# Editing a minibinder against a Bacillales SHSP domain-containing protein

Target sequence: MNPPGNRSSKPDWKGLSAQAGDVLGPEFWQDIASIIPLTGPRVDMYETPQELVVVAEVPGLSSPENIQLSFRDQSLLIRGMLVRPYQVSDEQMRLSERYFGNFERVIRLPGRALTDQMRAQYHNGLLIIRIPLAPPDGEKVIPIQFT

Starting minibinder, 94 residues: SKYESVINLINLFFELPDIIMMYLPFFSLEKLKFAREKAKKYFGRLENYVNEMLEKIESEKEKEEIRKNFAELRAFVQKLLKKTDEHIEELENQ

This is the structural model for those sequences.
Amino acid sequence: MNPPGNRSSKPDWKGLSAQAGDVLGPEFWQDIASIIPLTGPRVDMYETPQELVVVAEVPGLSSPENIQLSFRDQSLLIRGMLVRPYQVSDEQMRLSERYFGNFERVIRLPGRALTDQMRAQYHNGLLIIRIPLAPPDGEKVIPIQFT
Amino acid sequence: SKYESVINLINLFFELPDIIMMYLPFFSLEKLKFAREKAKKYFGRLENYVNEMLEKIESEKEKEEIRKNFAELRAFVQKLLKKTDEHIEELENQ
Repeated sequence: MNPPGNRSSKPDWKGLSAQAGDVLGPEFWQDIASIIPLTGPRVDMYETPQELVVVAEVPGLSSPENIQLSFRDQSLLIRGMLVRPYQVSDEQMRLSERYFGNFERVIRLPGRALTDQMRAQYHNGLLIIRIPLAPPDGEKVIPIQFT
Repeated sequence: SKYESVINLINLFFELPDIIMMYLPFFSLEKLKFAREKAKKYFGRLENYVNEMLEKIESEKEKEEIRKNFAELRAFVQKLLKKTDEHIEELENQ
């Protein structure tokens, strides 16, 4: 079970997860999962000089009602539901690797992010959120008057 | 090693609250109270484990490092619980 939200690299949660369960009790990770999502869709975030881009892997959304974006306290919340598109019994299932169910992802935005100008689109199973960036500190645009 | 096991668990308790703090603005009152209760429960279990390991570890240098890191964690957890209590009070007064 992997905790969400590590921004720089993935920690080795497999070894740590087993140790935490042995020391803190078998219910520890279940309780943590009730507080924050430990599983869910994958997300990339990258920055260009003009914008921050968040790309979330959320396949199979058929309606805008199944996904919500909200922003508070410099954090972006991506919330939704991935619905299984088929009904089978446990006996019929031979392999099950896709994620289905409720998901939440929170992404901390940098102070330069112009959050009032966010745009989001959904295409080919990807939610793409683009957030313009203010110019870096110390950079000043000096207007030139032509006469 | 026993030292590494203790330090790794202490670091987990530093890292998980960083993640939780990002979600905190979006928590319901019920989830805040649940998170507070669980933080107290699992910090208590970690403290018992740390005390046990301090009795088993022979190196005084390693024991002192554990004490230092755990003291820092205790202070961090107390600040987190205080902030959580304040947020709960704010929501209950709405």

The site had two parts. The target's helices offered a hydrophobic surface, including W13, L24, F28, I32 and I35, bordered by acidic E27 and D31. Its strands added a patch around L77 and V106, near R72 and the loop residue D73. Binder helix 1 spanned both parts, while helix 2 lay along the helical one. All structures and binding effects described here were computed, not measured.

## E15D/L16I/M22L

This helix 1 mutant came out ahead of the start in the prediction and became the running best. Binder E15 had only grazed target W13, whereas D15 formed a salt bridge with target R7 and rested against P11. I16 kept the leucine's contacts with target F28 and I32 and added W13 and W29. L22 sat more loosely on target V106 and R108 than methionine had. The new charge pair and aromatic contacts plausibly outweighed that loss, though no edit was tested alone.

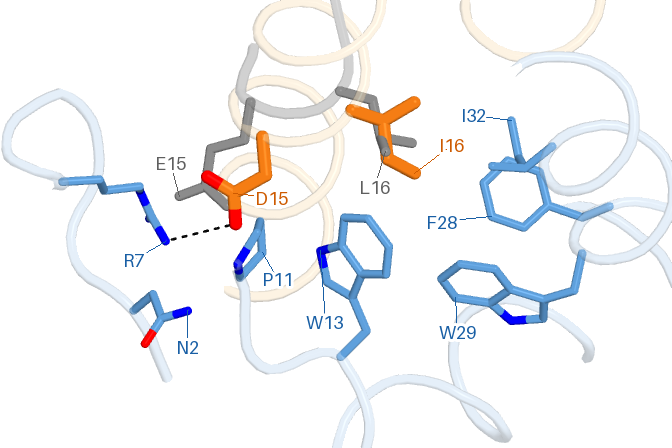
L16I and E15D, with old side chains gray, new ones orange, and target residues including R7, W13, F28 and W29 blue. Each close-up shows one of several predicted models, with close polar atoms joined by dashes; the text counts only contacts that most of the models share.

## K31Q/Y42F/L46K

These helix 2 edits fell far behind the running best, and the prediction could not place the binder reliably. Previously, K31 had leaned on target I35, Y42 had hydrogen-bonded to target D31, and L46 had brushed target L24. Losing the tyrosine hydroxyl or putting a charge beside a hydrophobic surface could each have hurt.

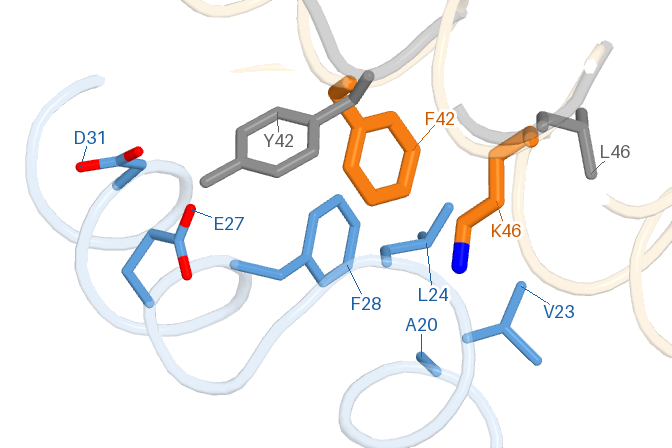
Y42F and L46K laid onto the earlier pose, near target L24, F28 and D31.

## V6A/D18E/I19R/H87Y

The prediction put this mutant ahead, and all four edits were kept. On helix 3, H87 had made no lasting contact, but the longer Y87 hydrogen-bonded to target D73. On helix 1, R19 retained target I36 while giving up the isoleucine's contacts with P11 and W13, and positions 6 and 18 stayed unengaged. The tyrosine's reach was a likely contributor, although it was not isolated.

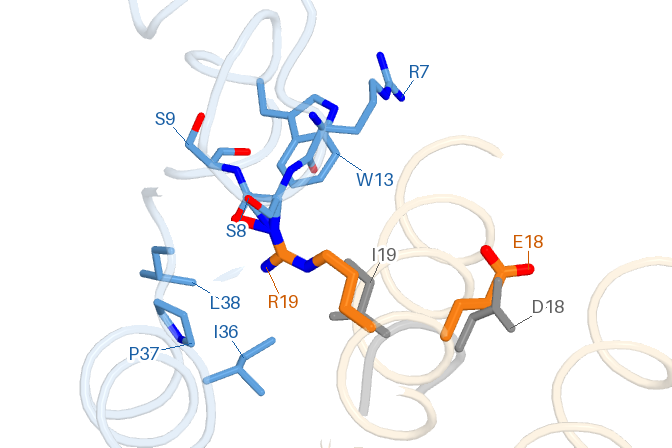
I19R and D18E near target R7, W13 and I36.

## S5L/N8V/I20L/L22V

This helix 1 set came out behind and was dropped. L5 lay against target Q19, replacing the serine's backbone hydrogen bond. The others kept their target partners: L16 for V8, I35 and I36 for L20, and S75, V106 and R108 for V22. The contacts explained little, though valine's low helix propensity may have mattered.

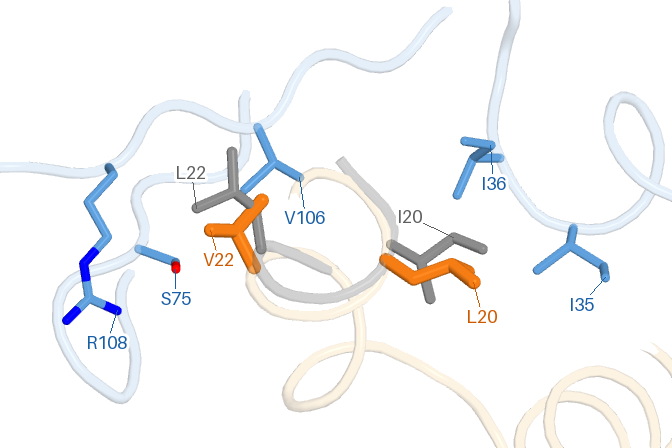
L22V and I20L with target I35, I36, V106 and R108.

## S5G/P17A/M53Q

Here the mutant moved ahead in the prediction and became the running best. G5 kept the backbone hydrogen bond to target Q19, which needed no side chain. Neither position 17 nor helix 2 position 53 engaged the target before or after. Elsewhere, binder Y87 gained contact with target R72, and binder F13 left target L24. Replacing a proline inside helix 1 may have steadied it, since proline cannot donate a helical hydrogen bond.

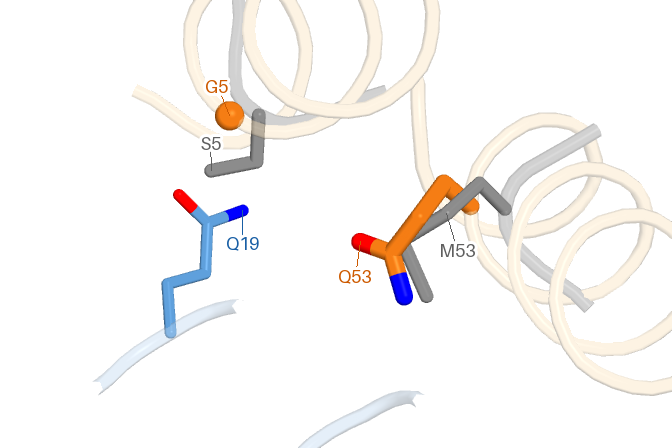
S5G and M53Q, with target Q19.

## N48D/E58K/N69D

This mutant finished level with the running best and was not kept. Its positions, in helix 2, the following loop and helix 3, had no persistent target contacts in either version, probably explaining why the charge changes were tolerated.

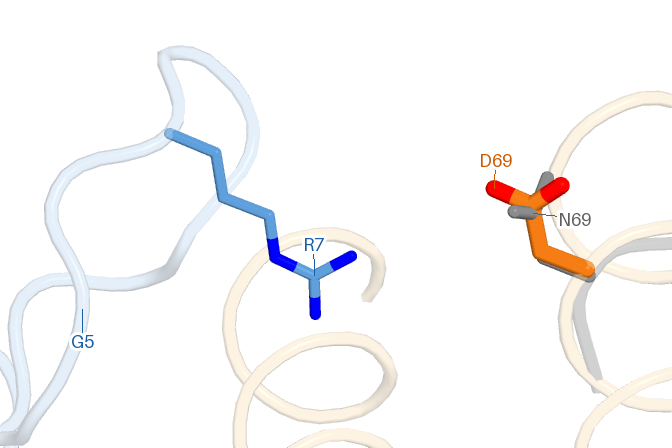
N69D with target G5 and R7.

## L22E/L46F/N69M

The prediction placed this combination behind. F46 sat more firmly on target L24 than leucine had, and M69 newly reached target N6, so added contacts did not ensure improvement. E22 kept the leucine's partners but formed no salt bridge with target R108. An unpaired charge against target V106 may have been the cost.

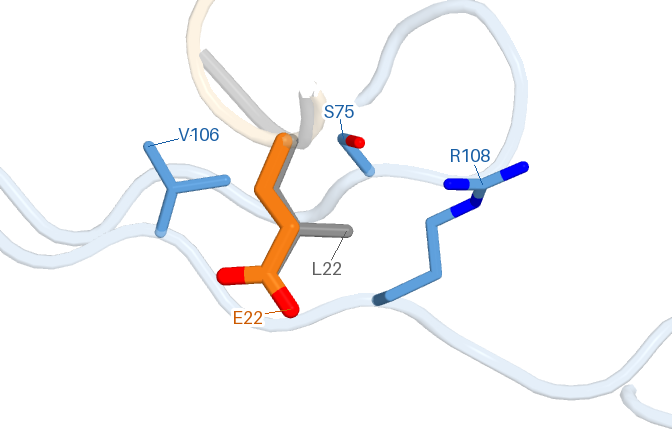
L22E beside target S75, V106 and R108.

## I7M/M21E/K41L

These edits came out about even, leaving the running best unchanged. On helix 1, position 7 stayed out of contact, while E21 gained a salt bridge to target R108. On helix 2, L41 gave up the lysine's bridge to target E27. One charge pair may simply have offset the other.

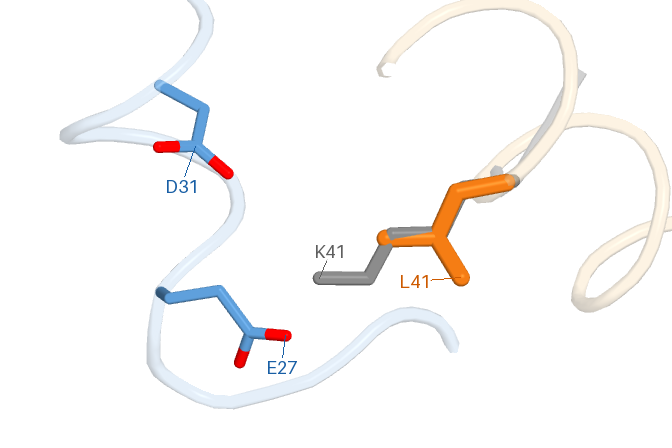
K41L with target E27 and D31.

## P25H/F34R/R45Y

This mutant landed far behind in the prediction. H25, late in helix 1, gained a hydrogen bond to target D73 but lost the proline's packing against R72. On helix 2, R34 kept target S34 and I35 and added a hydrogen bond to the S34 backbone. Y45 still touched target L24, but lost the arginine's bond to that backbone and its salt bridge with target E27. The new polar contacts apparently could not replace what was removed.

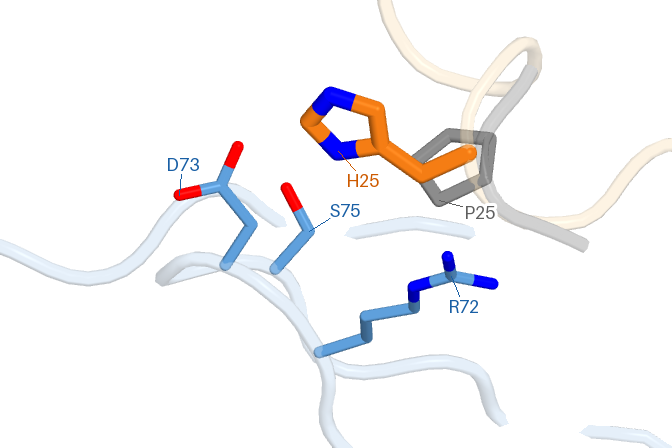
P25H beside target R72, D73 and S75.

## I20Y/F26L/K38Y

The prediction left this set far behind. Near the end of helix 1, F26 had nestled among target S70, F71, R72, S75, L77 and V106, of which the smaller L26 reached only V106. Y20 lost the isoleucine's close fit on target I35 and I36. On helix 2, Y38 kept its neighbors but lacked the lysine's salt bridge to target D31. Any of these losses could have contributed.

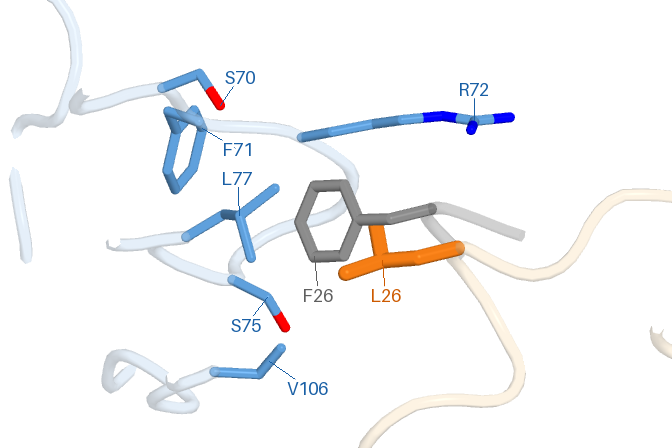
F26L among target S70, F71, R72, S75, L77 and V106.

## A35F/K38M/Y49I

This helix 2 mutant trailed the running best. F35 touched target I35 as alanine had, and I49 touched target V23 as tyrosine had. M38 added contact with target I32 but lost the salt bridge to D31. Together with K38Y, this suggested that the lysine's charge mattered as well as its hydrocarbon stem.

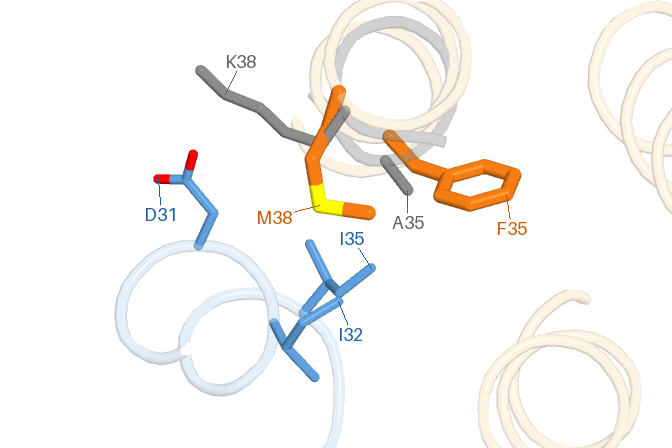
K38M and A35F with target D31, I32 and I35.

## N8K/L9D/F26L/K31R

These edits came out far behind in the prediction. Early in helix 1, K8 loosened the contact with target L16, and D9 replaced a leucine on target A20 and V23 with a charge that hardly engaged them. L26 reached target L77, R79, E104 and V106 but lost the ring's other partners. R31 traded packing on target I35 for a bond to its backbone and a salt bridge with target E104, apparently too little compensation.

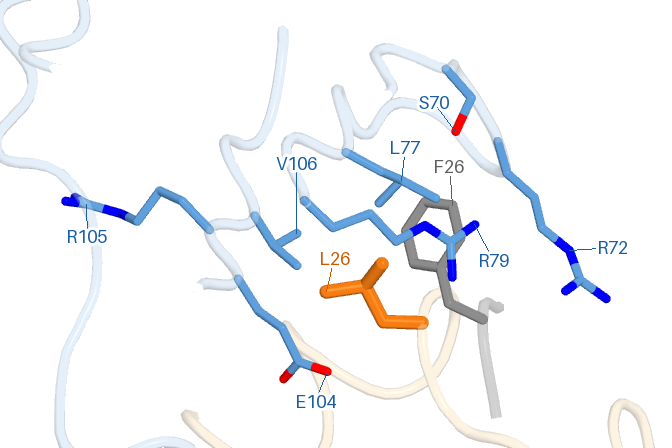
F26L near target L77, R79, E104 and V106.

## P25E/R45M/Y87F

This mutant finished behind. E25 brought a negative charge close to target D73, where proline had fitted. M45 stayed on target L24 without the arginine's polar bonds. F87, lacking a hydroxyl, lost the hydrogen bond to target D73 and only skimmed R72. Each edit plausibly worsened the polar match.

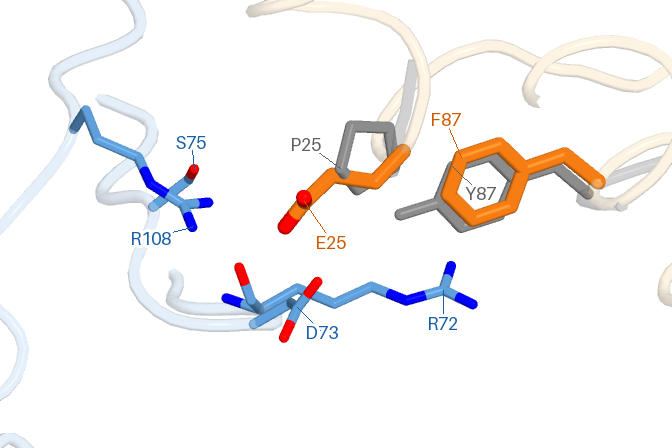
P25E and Y87F near target R72 and D73.

## F14L/N69A/Y87K

In the prediction, this combination fell behind. L14 on helix 1 met target R7 as phenylalanine had, and position 69 remained unengaged. K87 lost the tyrosine's contacts and put a positive charge near target R72, whose salt bridge with binder E90 also disappeared. That made position 87 the likeliest cause.

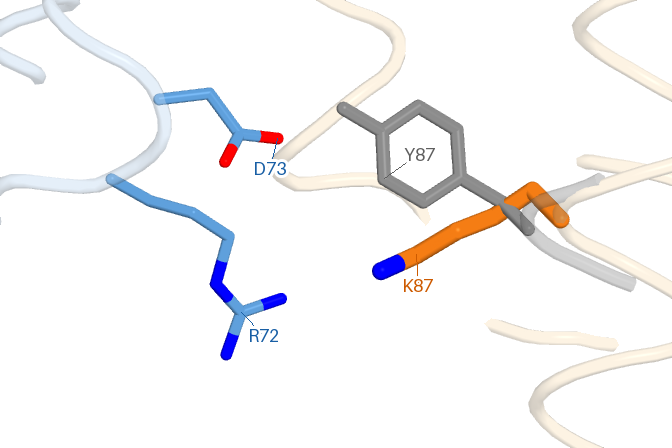
Y87K beside target R72 and D73.

## E18K/F26Y/N69V/Y87A

This set came out behind the running best. E18 had by then paired with target R7, a salt bridge that K18 lost. A87 no longer reached target R72 or D73, and V69 stayed out of contact. Y26 gained hydrogen bonds to target R72 and S75 but lost packing with S70 and F71. Its own effect could not be separated from the other losses.

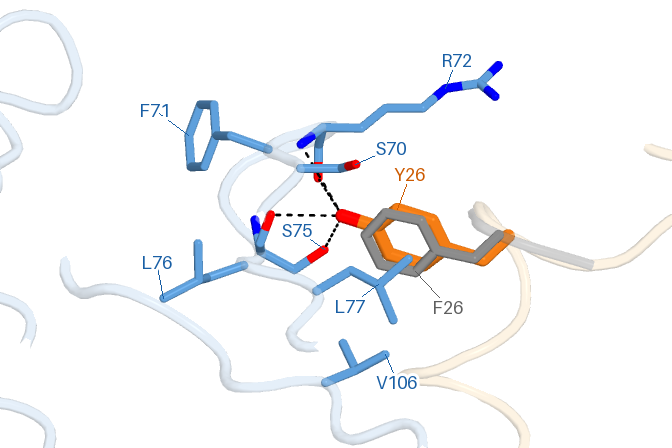
F26Y among target S70, F71, R72, S75, L77 and V106.

## The overall best and what the target wants

The best design carried S5G/V6A/E15D/L16I/P17A/D18E/I19R/M22L/M53Q/H87Y and came out far ahead of the start, with a confidently predicted interface.

Final sequence: SKYEGAINLINLFFDIAERIMLYLPFFSLEKLKFAREKAKKYFGRLENYVNEQLEKIESEKEKEEIRKNFAELRAFVQKLLKKTDEYIEELENQ

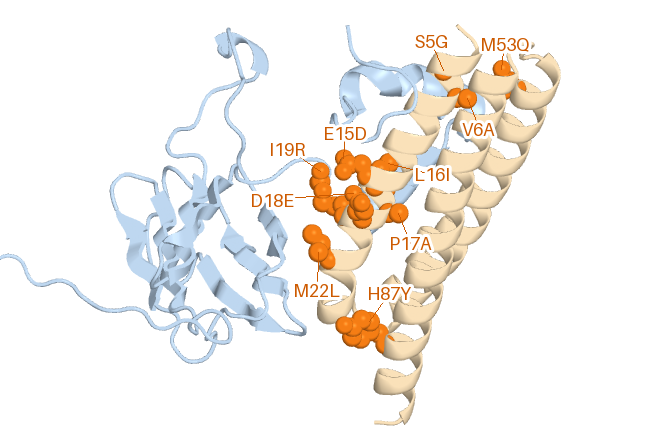
The final complex, with the target pale blue, the binder pale orange and side chains that differ from the start as orange spheres.

The predictions favored a hydrophobic face on binder helix 1: L9, L12, I16 and I20 against the target's helices, with L22, Y23, P25 and the ring of F26 toward its strands. They also favored a design without proline at position 17.

Around that core, they favored matched polar groups. Binder K38 and Y42 paired with target D31, binder R45 with target E27, and binder Y87 with target D73, while acidic residues at binder positions 15 and 18 faced target W13 and R7.

They disfavored mutants that shrank F26, put charges at binder positions 9, 22 or 46, removed those polar pairings, or placed like charges beside target R72 or D73. Because edits always came in groups, each single-position preference remained an inference.